# Reshaping a minibinder for a DUF86 protein

The target is a DUF86 domain-containing protein from Bacteroidales.

Target sequence: MESTLKEEILDKFLQLSESISIIEDRCKNIQNVDDFLLSPWGMTVLDACIMRIQVIGETIKAIDDKTQRSFFKDYPQVPWAKVIGLRNIISHEYANIDYEIIWVVITKHLPPLKETVENIIKDLS

Starting minibinder sequence: DDEEEELLRLLEAEKREAFRAYRGAHAAYRAIEAEIEARGGRPTPAQRARRERKERDMNEKLEVLKTVIYALRELKRRRAAR

This is the structural model for those sequences.
């Protein structure tokens, strides 16, 4: 892989790792889905997480585009197409976001994504 | 039973509706807070009045949502204990 492309991709994976860490930090005191709903602070956290999940999807899409949709074939343990689809969580297809889905993303899907992202960073470094 | 299943379905629907209303009111409150922040945190009398109204609206919708959430928790607790 070209050195310039490798550096650009590495930068984007570092952004991914940071975005996931931000979500984890914001949610450190969220113990169940209702904690988002029971206070104005919880709602602020929920909205921030939704925005960051969109950023994650956009970043993965950008990597997929820059690598001609070939890079993620080496990491099939993550459903990259589904993660890219999260970009639309607020927009046309998912205008009424289900906070239960957001909770499942944060608690079930982000941890294995982070593990794979960290392995990719190591591989590219 | 059938009555409990129907109540669960109704409360889940009410929760979704209350959430949408609360999220909208919360966003409206955040918007007036951002307007005031853009003025260095010094609201005009009109902005102060709007903030108070938006806060009341948000709090009223939050109380509705809390009521539904607690009703759902109690119903689910009773069903799990059977």
């Amino acid at each position: 892989m070209e050195s310039t492309l490798k550096e650009e991709i590495l930068d984007k994976f570092l952004q991914l790792s940071e975005s996931i860490s931000i979500i984890e930090d914001r949610c450190k005191n969220i113990q169940n889905v209702d904690d988002f709903l029971l206070s104005p602070w919880g709602m602020t956290v929920l909205d921030a997480c939704i925005m960051r999940i969109q950023v994650i999807g956009e970043t993965i899409k950008a990597i997929d585009d820059k690598t001609q949709r070939s890079f993620f074939k080496d990491y099939p343990q993550v459903p990259w197409a589904k993660v890219i689809g999260l970009r639309n969580i607020i927009s046309h297809e998912y205008a009424n976001i289900d906070y239960e889905i957001i909770w499942v993303v944060i608690t079930k899907h982000l941890p294995p994504l982070k593990e794979t992202v960290e392995n990719i960073i190591k591989d590219l470094s | 039973d059938d009555e409990e299943e129907e109540l669960l379905r109704l409360l889940e629907a009410e929760k979704r509706e209350a959430f949408r209303a609360y999220r909208g009111a919360h966003a409206a409150y955040r918007a007036i807070e951002a307007e005031i922040e853009a003025r260095g945190g010094r609201p005009t009398p009109a902005q102060r009045a709007r903030r108070e109204r938006k806060e009341r609206d948000m709090n009223e919708k939050l109380e509705v949502l809390k009521t539904v959430i607690y009703a759902l928790r109690e119903l689910k607790r009773r069903r799990a204990a059977r």

All structures and binding effects described here are computed predictions, not measurements.

## 1. L62F

The predicted effect of L62F on binding, judged against the starting design, is a reduction. L62, on the binder's second helix, rests against target L38 and P40, while the phenylalanine version cannot be placed reliably. In these surroundings, the larger ring may lack room. The starting design remains the parent, the best design so far and the basis for the next.

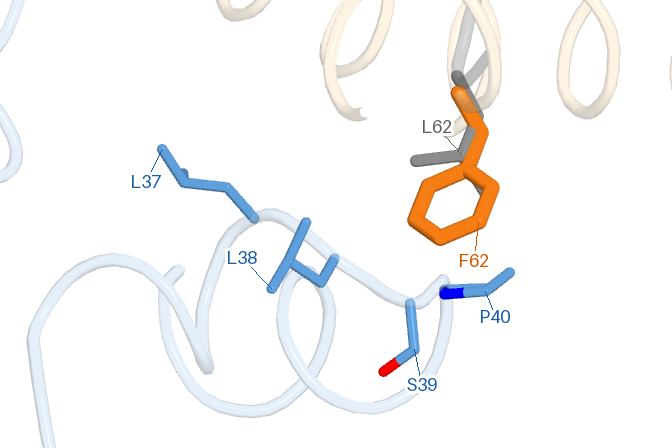
L62F, laid onto the parent's pose near target L38 and P40, with the old side chain gray, the new one orange and target residues blue. Each close-up shows one of several predicted models, with close polar atoms joined by dashes; the description keeps to bonds found in a majority of the models.

## 2. L62Y and I69M

For the binder carrying L62Y and I69M, modelled association is disfavored relative to the parent. Binder L62 and I69 together cover a nonpolar patch made of target L37, L38 and P40. The new design has no dependable pose, and neither replacement can be blamed separately.

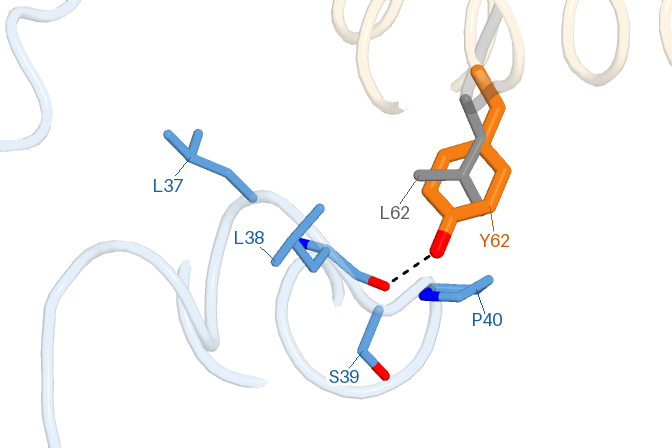
L62Y beside target L37, L38, S39 and P40.

## 3. K66Q

K66Q is evaluated for its effect on binding, and the prediction is unfavorable. K66, on the binder's second helix, leans on target L38, probably through its long carbon chain. Glutamine is shorter and uncharged, but without a trustworthy pose the cause of the loss stays open.

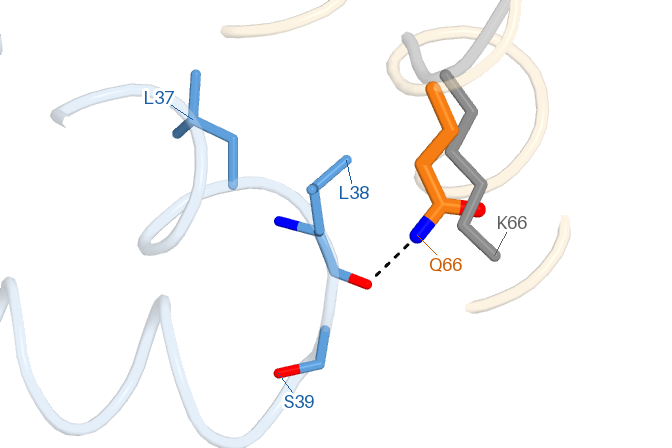
K66Q near target L37, L38 and S39.

## 4. R23T

As far as predicted binding goes, R23T is detrimental. From the binder's first helix, R23 lies against target M43 and forms a salt bridge with target D47. No clear pose emerges with threonine, which is neutral and probably too short to do the same work.

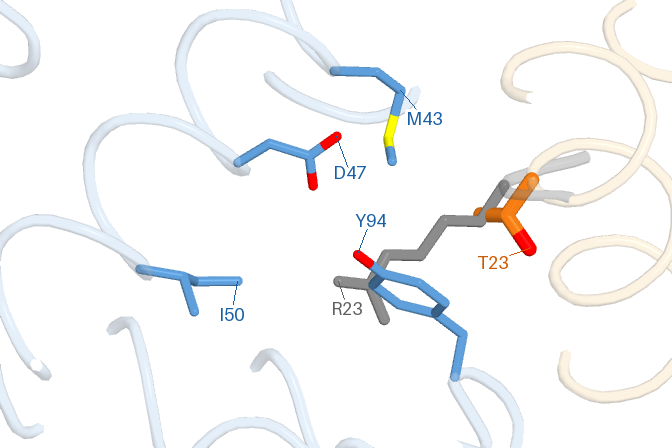
R23T with target M43, D47, I50 and Y94.

## 5. L62R

Introducing L62R is expected to lower binding. The model finds no convincing placement for this design. A plausible reason is that arginine brings a charge to the spot where leucine meets target L38 and P40, whose side chains cannot balance it.

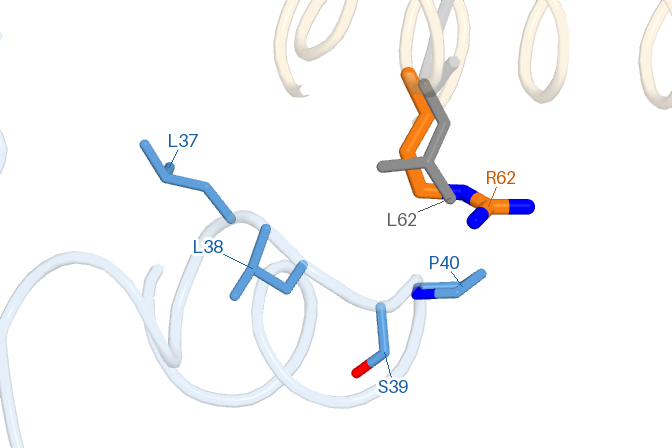
L62R next to target residues L37 through P40.

## 6. R30H and I69R

Together, R30H and I69R reduce computed binding compared with the parent. On the binder, first-helix R30 only grazes target T44, whereas I69 nestles against target L37 and L38. Putting a charge on those leucines may be costly, though the pose is uncertain and neither replacement is tested alone.

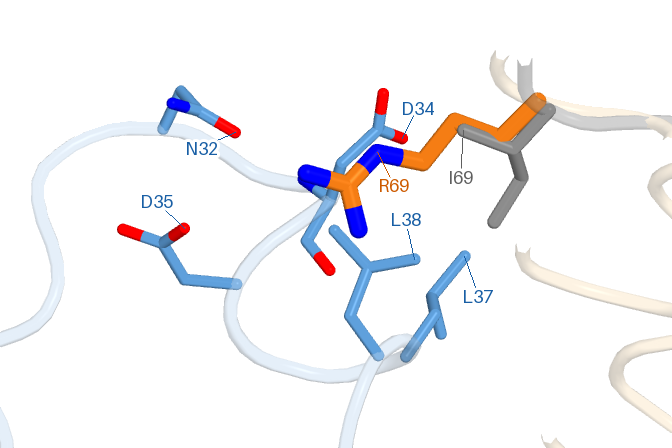
I69R, laid onto the parent's pose near target D34, L37 and L38.

## 7. L62E

With L62E, predicted association is weaker than the parent's. The design cannot be positioned with confidence. Both a positive and a negative charge now fare worse than binder L62, suggesting that the surface around target L38 and P40 prefers a nonpolar partner.

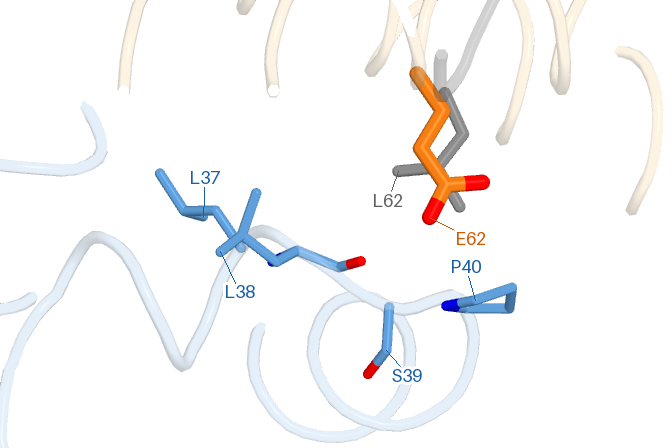
L62E alongside target L37, L38, S39 and P40.

## 8. N59Y

For N59Y, the computed verdict on binding is favorable. N59, on the binder's second helix, has no lasting contact with the target, but tyrosine reaches target P40. Aromatic rings pair well with proline rings, which may explain the gain.

Elsewhere, binder R23 picks up target A95, while binder K66 loses touch with target L38. This design becomes the parent.

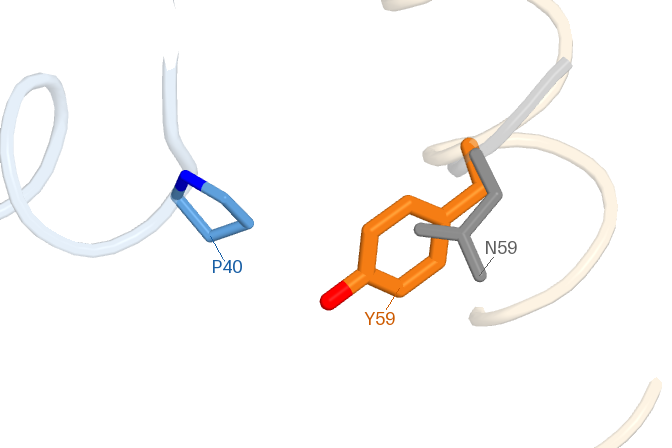
N59Y beside target P40.

## 9. Y22A, K54L and L62F

In terms of modelled binding, the combination of Y22A, K54L and L62F is beneficial. Binder Y22, on the first helix, hydrogen-bonds to the backbone of target S39 and lies against target M43; alanine merely brushes M43. Where binder L62 meets target L38 and P40, F62 spreads across L37, S39, P40 and M43. Binder position 54, on the second helix, makes no consistent contact either way.

Binder R30 also trades a hydrogen bond to target T44 for a salt bridge with D47. Binder K66 regains target L38, and binder I69 adds target D34.

L62F alone loses in design 1, so context matters. Trimming Y22 may free space for the ring near target S39 and M43, although K54L and the inherited Y59 could also contribute. All three replacements carry forward.

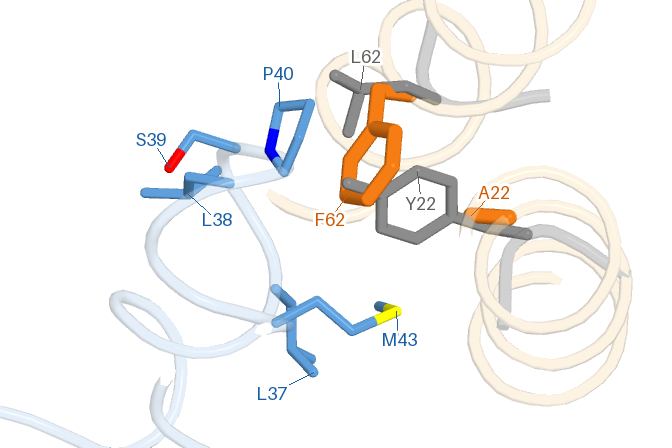
L62F and Y22A around target L37, S39, P40 and M43.

## 10. R16K

Introducing R16K is predicted to leave binding about the same. R16, on the binder's first helix, only skims target Y99, and lysine holds no regular contact. The charge is conserved and there seems to be little to lose. The parent stays.

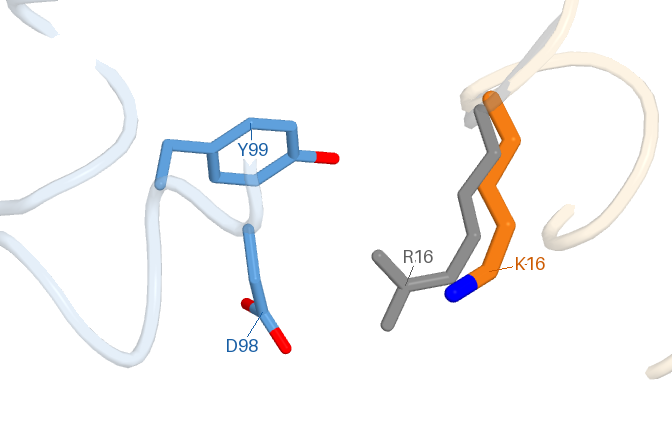
R16K near target D98 and Y99.

## 11. R16E

Judged against the parent, the computed effect of R16E is neutral. Glutamate turns the faint contact with target Y99 into a hydrogen bond. However, binder F19 loses target L46, and binder R20 loses its hydrogen bond to target N96. These changes may cancel out, and the replacement is not kept.

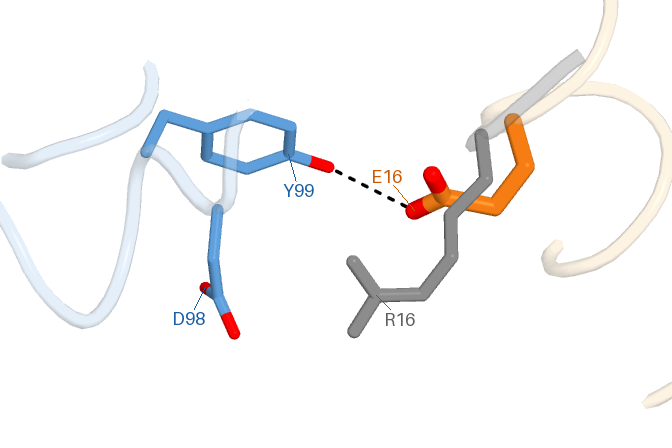
R16E with target D98 and Y99.

## 12. G24I

For the binder carrying G24I, predicted association is favored over the parent. Glycine has no side chain and no stable target contact at this first-helix position, while isoleucine reaches target A95. The added nonpolar contact is a likely benefit, and replacing a flexible glycine may also steady the helix. This is the new parent.

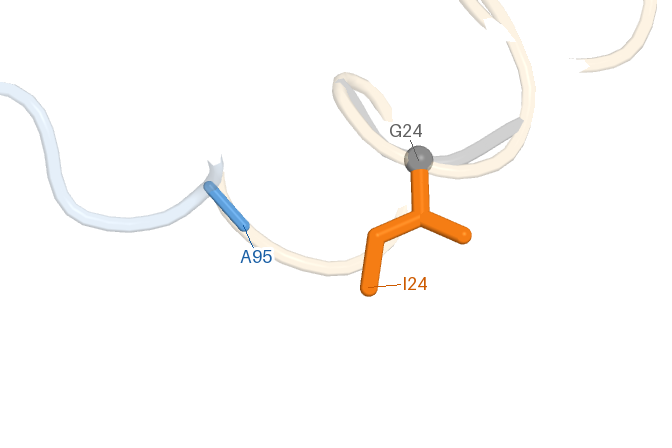
G24I next to target A95.

## 13. F19I

The binding prediction for F19I comes out unfavorable. F19, on the binder's first helix, sits among target L37, M43, L46, I97 and Y99, and isoleucine keeps only L37 and Y99. Other contacts disappear too: binder K15 with target Y99, binder R23 with target I97, and binder I24 with target A95. A smaller, branched side chain apparently cannot span this hydrophobic surface, so F19 stays.

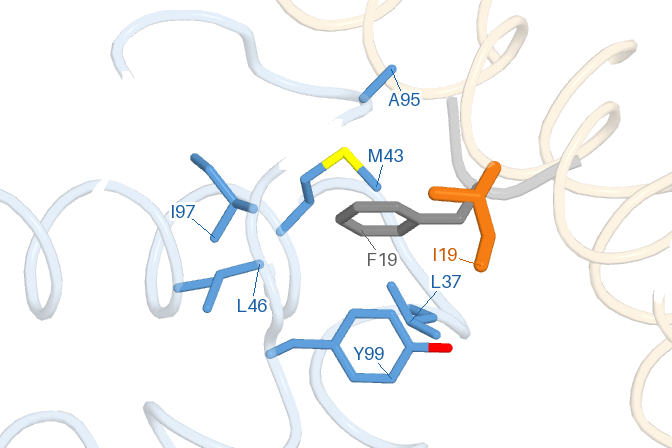
F19I among target L37, M43, L46, I97 and Y99.

## 14. F62R

As far as expected binding goes, F62R is strongly detrimental. It removes the ring covering target L37, S39, P40 and M43, and leaves no reliable pose. As in designs 5 and 7, the likely problem is a charge at a largely nonpolar site. The parent keeps F62.

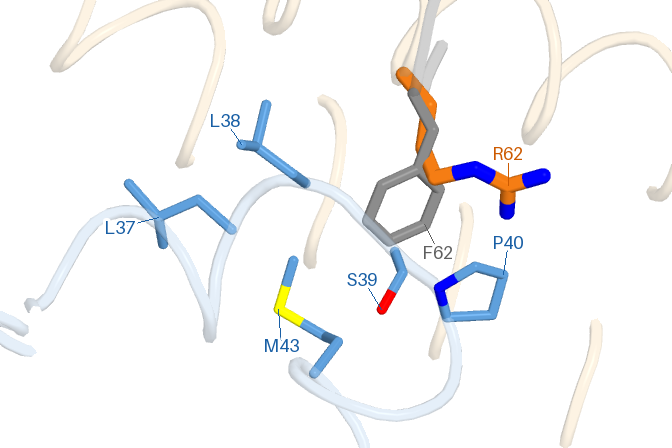
F62R near target L37, S39, P40 and M43.

## 15. A27G

Introducing A27G leaves modelled binding roughly intact. A27, on the binder's first helix, touches target Y94, and that contact fades with glycine. Meanwhile, binder R73 gains a hydrogen bond to target N32, possibly offsetting the loss. The parent is unchanged.

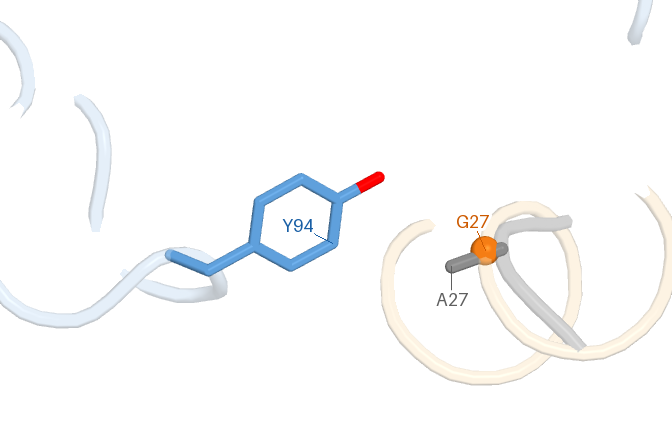
A27G beside target Y94.

## 16. V64P and K66Q

The predicted effect of V64P with K66Q is an improvement over the parent. Binder Q66 keeps lysine's contact with target L38 and adds a hydrogen bond to its backbone, a natural role for an amide. Binder F62 also reaches target L38, and binder R30 recovers its hydrogen bond to target T44.

Neither valine nor proline at binder position 64 steadily engages the target. Proline usually disturbs a helix, and here it might adjust how the second helix lies. Since K66Q alone loses in design 3, the gain may depend on P64 or on earlier replacements. Both are kept.

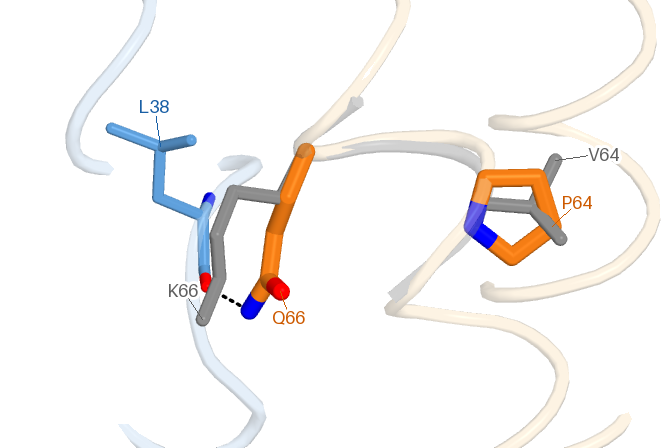
K66Q and V64P with target L38.

## 17. R23P, I24L and A27L

With R23P, I24L and A27L, computed association is heavily disfavored relative to the parent. Binder R23 lies against target M43, Y94, A95 and I97, pairs with D47 and hydrogen-bonds to the Y94 backbone. Binder I24 and A27 touch target A95 and Y94, respectively.

The new design has no credible pose. Proline cannot supply arginine's polar interactions and may distort the first helix, but either leucine could share the blame. None is carried forward.

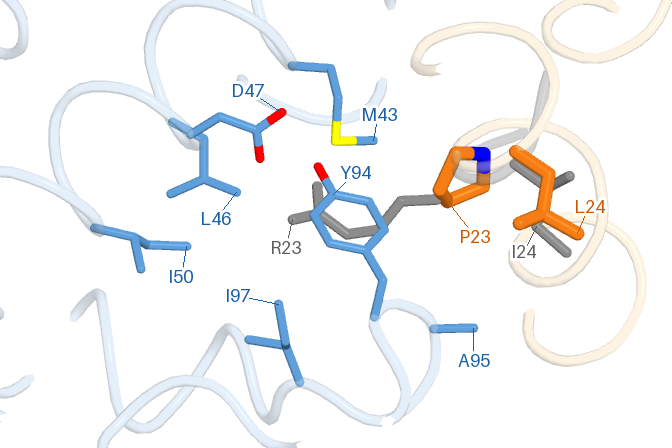
R23P and I24L near target M43, D47, Y94, A95 and I97.

## The final design

Design 16 is the best overall, with far better predicted binding than the start. It carries Y22A, G24I, K54L, N59Y, L62F, V64P and K66Q.

Final sequence: DDEEEELLRLLEAEKREAFRAARIAHAAYRAIEAEIEARGGRPTPAQRARRERLERDMYEKFEPLQTVIYALRELKRRRAAR

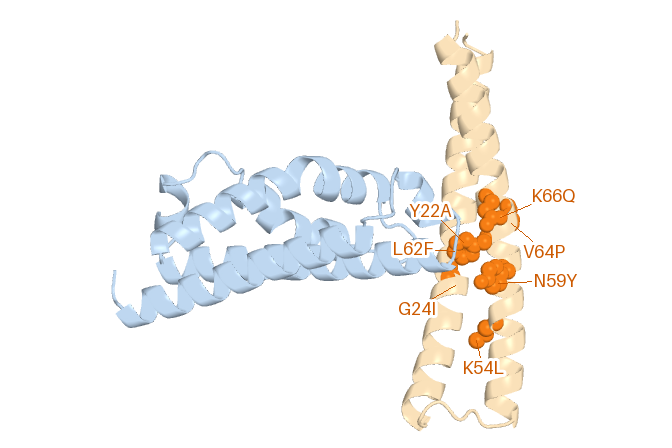
The final complex, with the target pale blue, the binder pale orange and side chains that differ from the start as orange spheres.

## What this target wants

The predictions favor an aromatic, nonpolar core. Binder F19 covers target L37, M43, L46, I97 and Y99, while binder F62 covers target L37 through P40 and M43. F62 is favored only in designs that also carry A22, L54 and Y59. Around this core, the models reward tyrosine at binder position 59, against target P40, and isoleucine at binder position 24, against target A95. Binder I69 stays on target L37 and L38.

Long polar side chains complete the modelled interface. Binder R23 and R30 pair with target D47, and binder Q66, favored alongside P64, bonds to the backbone of target L38. Binder K15 and R73 pair with target D34, and binder H26 bonds to target T44 and the P40 backbone, although these positions are never varied.

The predictions argue against either charge at binder position 62, against shrinking F19 or R23, and more tentatively against proline at 23 or arginine at 69. Binder positions 16 and 27 tolerate the replacements tried without benefiting from them. A replacement that loses alone can still belong in a better design once the residues around it change.